# Minibinder swaps against rabbit zinc finger protein 717

Target, zinc finger protein 717 from Oryctolagus cuniculus: MAFEDLAVYFTWEEWQNMNKAQKILYRDEMLETYSSLLFLGHCITKPDLIFKLEQGAEPWMVSEFLNQNLPVKPYECNNCGKAFSYKSQLIIHQRIHTGEKP

Starting binder: SESSEEEELIIRYRLKLLQLFARALRLLARSKGRSKKKRKKIKKFMKRVEKALKLLDKIRKKPSKKDMKKLEEIIKELEKAIEELEQ

All structures and binding effects here were computed, and none were measured.

## Step 1: R26M and E50Q

With R26M and E50Q, the starting binder, which served as the first parent, was predicted to bind less well. R26 on helix 1 had formed a salt bridge with target E14, and E50 on helix 2 had hydrogen-bonded to target Q22. Both swaps removed a charge, but the variant could not be placed reliably, so the cause stayed open.

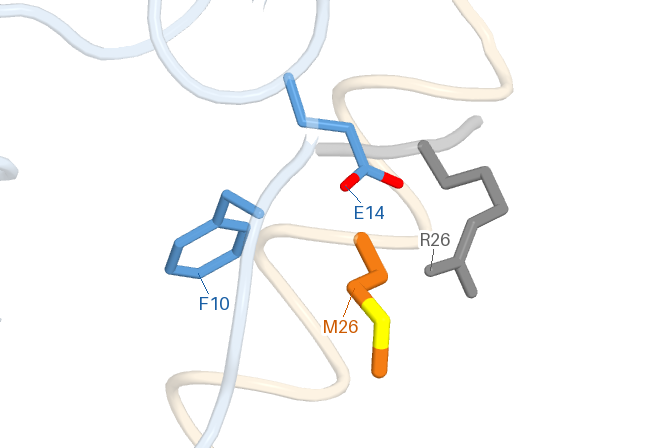
R26M near target F10 and E14, with the old side chain gray, the new one orange and target residues blue. Dashes in these pictures mark polar contacts in a single prediction; a bond that most other predictions lack is treated as absent in the text.

## Step 2: L15I, L25K and E50T

Given L15I, L25K and E50T, the binder was expected to hold the target less avidly. On helix 1, L15 had touched target L6 and T33, while L25 lay against target F10, E14, N17 and M18. No dependable pose emerged. Lysine may have suited that partly oily patch poorly, and threonine may have fallen short of target Q22.

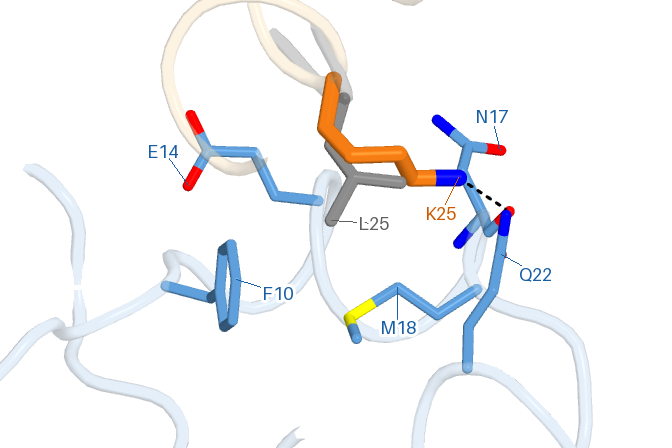
L25K with target F10, E14, N17, M18 and Q22.

## Step 3: L15E and R60E

The binder with L15E and R60E underperformed the parent in predicted binding. Its position on the target was uncertain. In the parent's arrangement, E15 would have put a charge beside the hydrophobic target L6, and E60 on helix 2 would have replaced a salt bridge to target E32 with like charges.

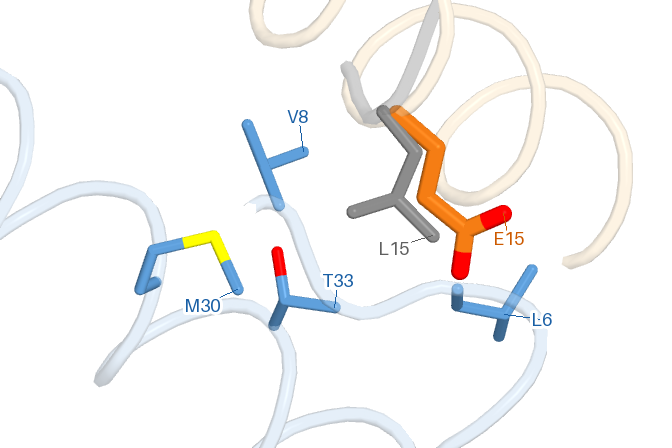
L15E with target L6, V8, M30 and T33.

## Step 4: L25K and E50Q

The L25K and E50Q variant engaged the target less strongly than the parent in the model, again without a trustworthy pose. Lysine near target F10 and M18 remained a suspect, but so did the altered partner for target Q22, since both L25K variants also changed E50.

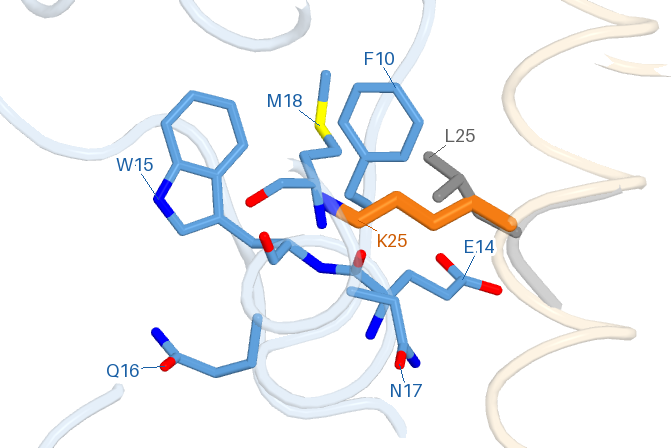
L25K with target F10, E14, N17 and M18.

## Step 5: Q19I and R60K

Once Q19I and R60K were made, the parent was the better predicted binder. Q19 on helix 1 had only grazed target V8, and lysine kept the positive charge that had paired R60 with target E32. The variant had no reliable pose, and the old contacts did not explain the drop.

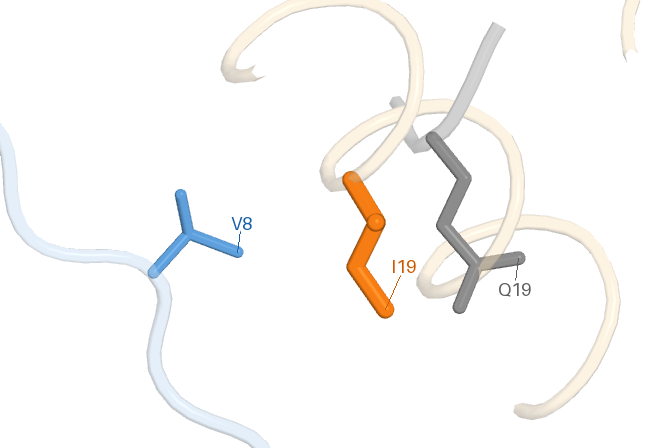
Q19I beside target V8.

## Step 6: R26D and L53F

With R26D and L53F, the binder was expected to bind about as before, and the parent was retained. D26 sat near the like charge of target E14 but formed a salt bridge with target K73. On helix 2, F53 kept the leucine's contact with target L25 and also reached target E29. Gains and losses may have cancelled.

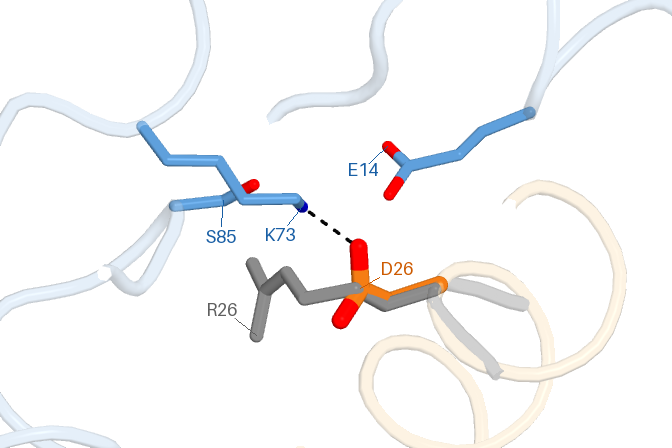
R26D with target E14, K73 and S85.

## Step 7: A29V and L53F

The binder with A29V and L53F was predicted to outbind the parent, and it became the new parent. A29 on helix 1 had hardly reached target E13 and N17, whereas valine rested against both and against target E14. F53 again spanned target L25 and E29. The larger side chains probably filled spare room, though neither was tried alone.

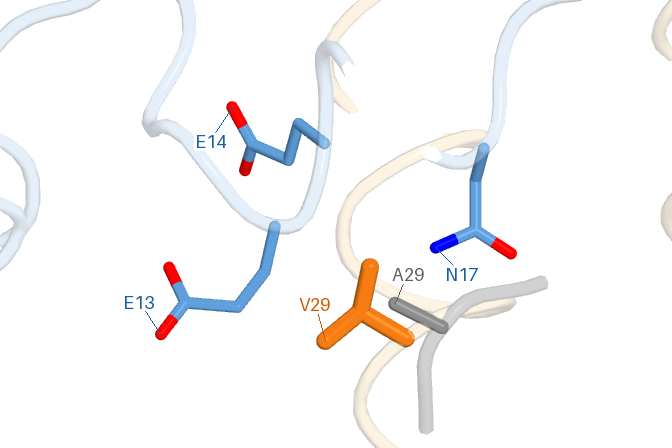
A29V with target E13, E14 and N17.

## Step 8: R14T and V29K

The R14T and V29K variant engaged the target far less strongly in the prediction. R14 on helix 1 had lain along target E29, E32 and T33, forming a salt bridge with that E29. Threonine offered neither the reach nor the charge, and lysine replaced the compact V29. No reliable pose showed which mattered more.

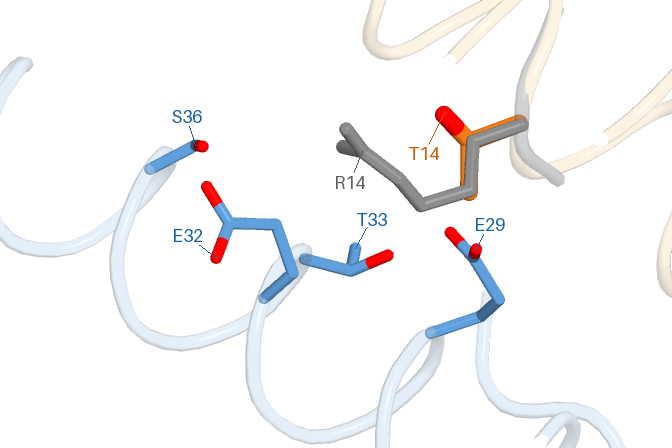
R14T with target E29, E32, T33 and S36.

## Step 9: E7M and I11T

After E7M and I11T, the parent was outperformed in predicted binding, and both helix 1 swaps were carried forward. M7 gave up a hydrogen bond to target S36 but still lay against it and target L40, plausibly a better setting for an uncharged side chain. T11 kept the isoleucine's contacts with target S36 and L37 and added target M1.

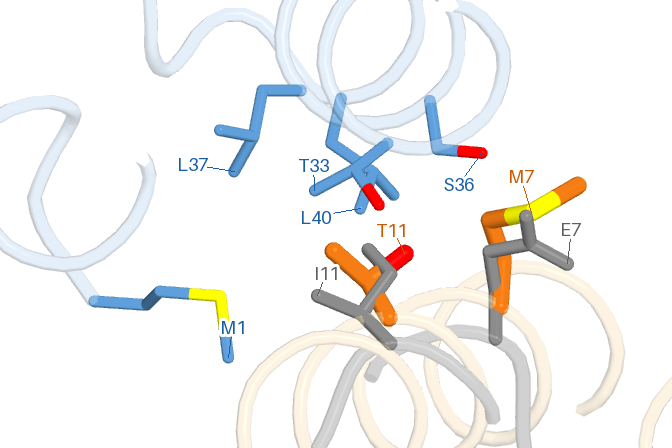
I11T and E7M with target M1, T33, S36, L37 and L40.

## Step 10: R14H and R26D

With R14H and R26D, the binder was expected to bind far less avidly, and no dependable pose was found. Histidine, shorter and mostly neutral, was unlikely to preserve the salt bridge to target E29. R26 had only brushed target E14 in this parent, and R26D had been tolerated in step 6, so suspicion fell mainly on R14H.

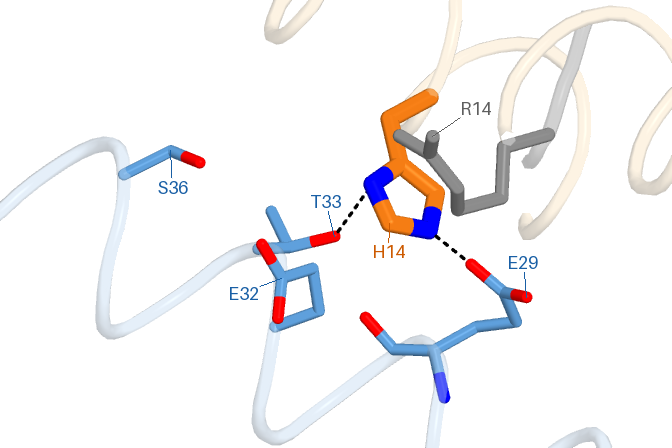
R14H with target E29, E32, T33 and S36.

## Step 11: L18I and E50I

The binder with L18I and E50I fell short of the parent in computed binding. On helix 1, I18 kept the leucine's contacts with target E29 and M30 but traded target Y26 for V8. I50 still touched target L25 but could not hydrogen-bond to target Q22. Either the changed shape or the missing bond could have been responsible.

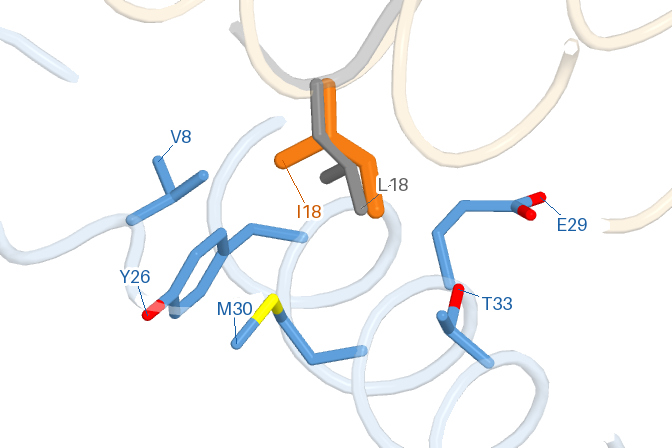
L18I with target V8, Y26, E29, M30 and T33.

## Step 12: E8R, R14F and F53Y

The E8R, R14F and F53Y variant was modelled as engaging the target far less strongly, with no reliable placement. E8 on helix 1 had touched target L40 and hydrogen-bonded to target H42. The swaps reversed that residue's charge, removed the arginine paired with target E29 and added a hydroxyl to the ring beside target L25. Their effects could not be separated.

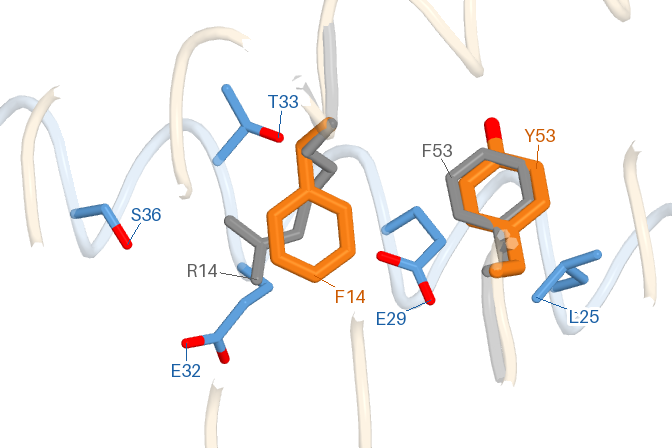
R14F and F53Y with target L25, E29, E32, T33 and S36.

## Step 13: L25V and S35D

Following L25V and S35D, the parent was surpassed as a predicted binder, and this variant replaced it. V25 stayed against target F10, E14 and M18 while letting go of target N17. Unlike lysine, it kept the site hydrophobic, and its smaller size may have eased the fit. Binder loop position 35 had no lasting target contact before or after.

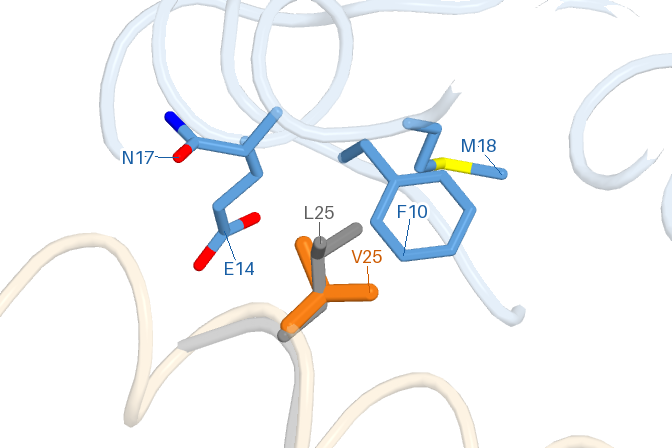
L25V with target F10, E14, N17 and M18.

## Step 14: S4M, L15A and M46Q

With S4M, L15A and M46Q, the binder was expected to bind far more avidly, and all were carried forward. Early in helix 1, M4 packed against target F39 and L40, where serine had only skimmed L40. A15 kept the leucine's contact with target L6 but left target D5. Position 46 on helix 2 still just grazed target Q22.

Binder F21 also gained contacts with target F10 and Y26. Alanine may have let the helix settle closer than leucine, isoleucine or glutamate would, though the credit could not be divided among the swaps.

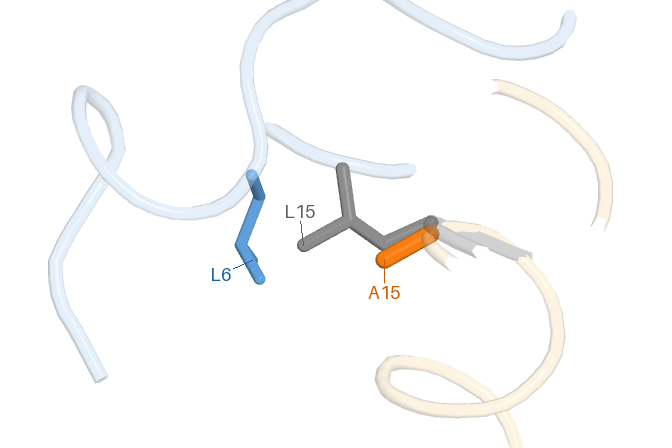
L15A beside target L6.

## Step 15: R14L, R26H and Q46R

The binder with R14L, R26H and Q46R trailed the parent in predicted binding. L14 still lay along target E29, E32 and T33, but without the salt bridge. H26 hydrogen-bonded to target E14, giving up the arginine's salt bridge there and its bond to the target Y9 backbone. New hydrogen bonds from R46 to target N17 apparently did not compensate.

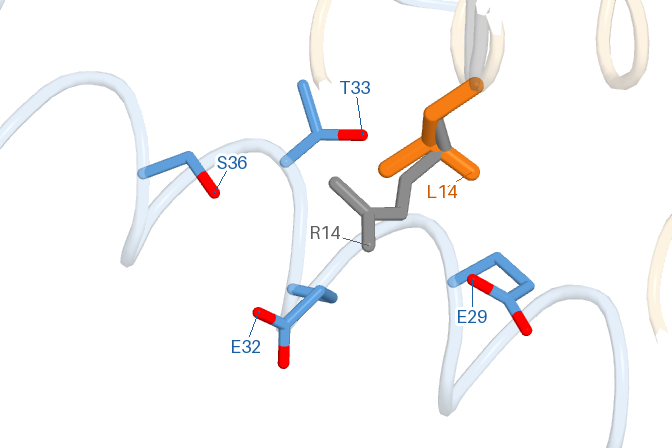
R14L with target E29, E32, T33 and S36.

## Step 16: R14W and E50K

The R14W and E50K variant engaged the target far less strongly in the model. W14 hydrogen-bonded to target E29 and touched target E32, but the salt bridge and the contact with target T33 were gone. K50 lost the bond to target Q22 and found no stable partner. Both changes plausibly contributed.

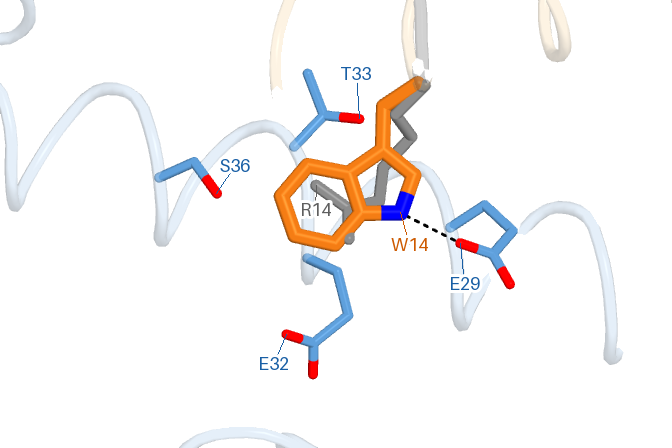
R14W with target E29, E32, T33 and S36.

## Step 17: R12M and R60Y

After R12M and R60Y, the parent was roughly matched as a predicted binder and stayed in place. M12 on helix 1 lost the contact with target M1, and Y60 left target E32 for target S88 and I91. Binder Q46 took over from E50 in hydrogen-bonding to target Q22. Neither arginine appeared essential in this setting.

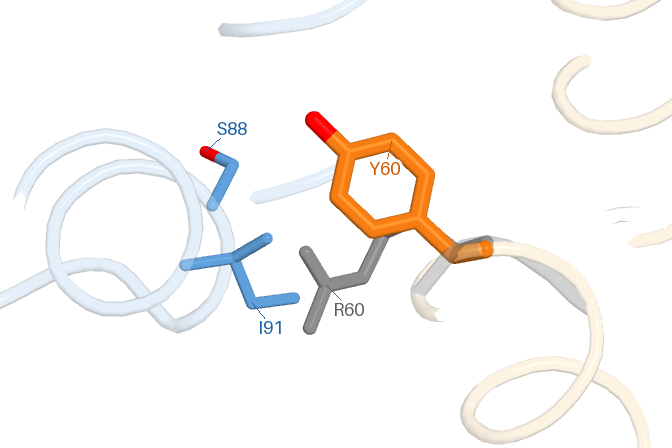
R60Y with target S88 and I91.

## Step 18: E2K and R34K

With E2K and R34K, the binder was expected to bind much as before, so the parent was kept. Neither position 2 on helix 1 nor position 34 in the loop held a lasting target contact with either side chain, which fitted the outcome.

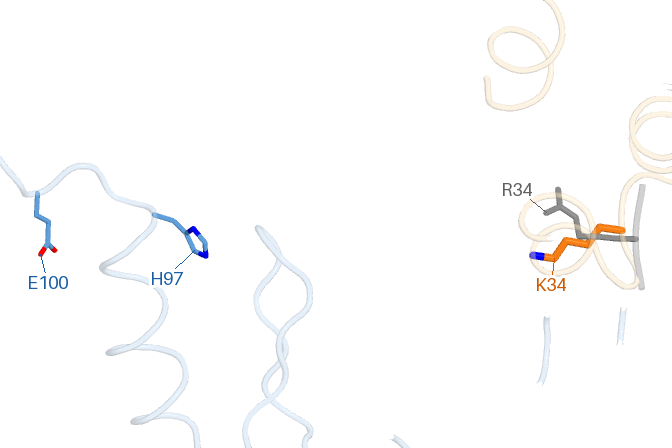
R34K with target H97 and E100.

## Step 19: T11W and L18M

The binder with T11W and L18M fell far behind the parent in predicted binding. W11 kept target M1, left target S36 and reached target A2, L6 and L37, while M18 added target V8 and Y26. However, binder M7, E8 and R12 lost contacts with target S36, L40 and M1, respectively. The bulky ring may have displaced this end of helix 1.

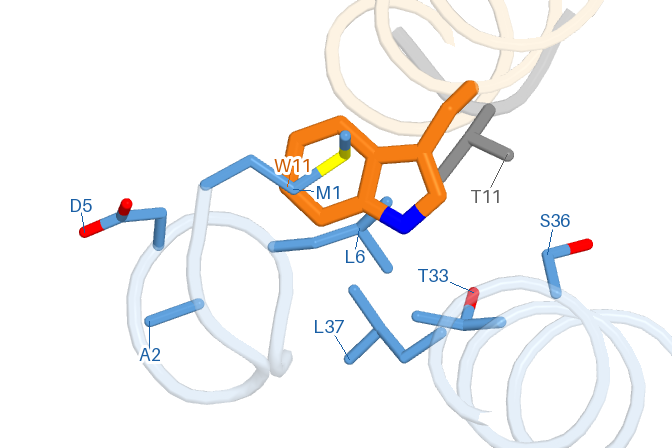
T11W with target M1, A2, L6, S36 and L37.

## The best design and what the target favored

The step 14 design was the best overall, with a confidently modelled interface and far better predicted binding than the start. It carried S4M, E7M, I11T, L15A, L25V, A29V, S35D, M46Q and L53F.

Final binder: SESMEEMELITRYRAKLLQLFARAVRLLVRSKGRDKKKRKKIKKFQKRVEKAFKLLDKIRKKPSKKDMKKLEEIIKELEKAIEELEQ

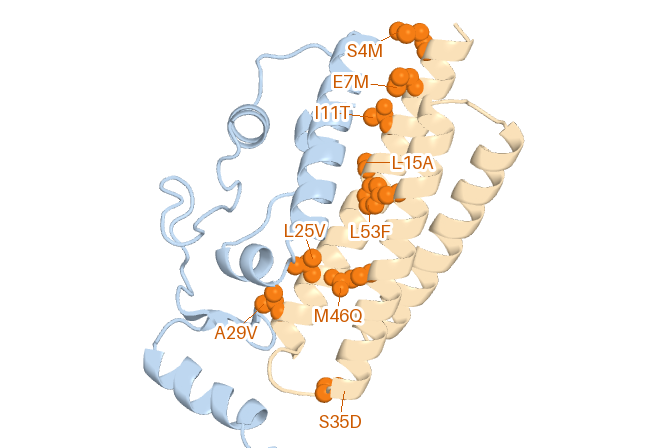
The whole final complex, with the target pale blue, the binder pale orange and side chains that differ from the start as orange spheres.

Swaps were always combined, so preferences at single positions were inferences. The predictions favored a largely hydrophobic face on helix 1: binder M4 and M7 against target F39 and L40, L18 against target M30, and F21 against target F10, M18, Q22 and Y26. Compact side chains suited the positions around these, with binder T11 near target M1 and S36, A15 at target L6, V25 at target F10 and M18, and V29 along target E13, E14 and N17. On helix 2, F53 covered target L25 and E29.

Among polar contacts, the predictions most favored keeping binder R14 paired with target E29, and a hydrogen-bond partner for target Q22, usually binder E50. Every variant that replaced R14 or E50 had weaker predicted binding. Binder R26 paired with target E14, though its role was less clear, and positions 2, 12, 34 and 60 tolerated some change. The predictions argued against glutamate at binder position 15, lysine at 25 or 29, and tryptophan at 11, even where the larger side chain touched more of the target.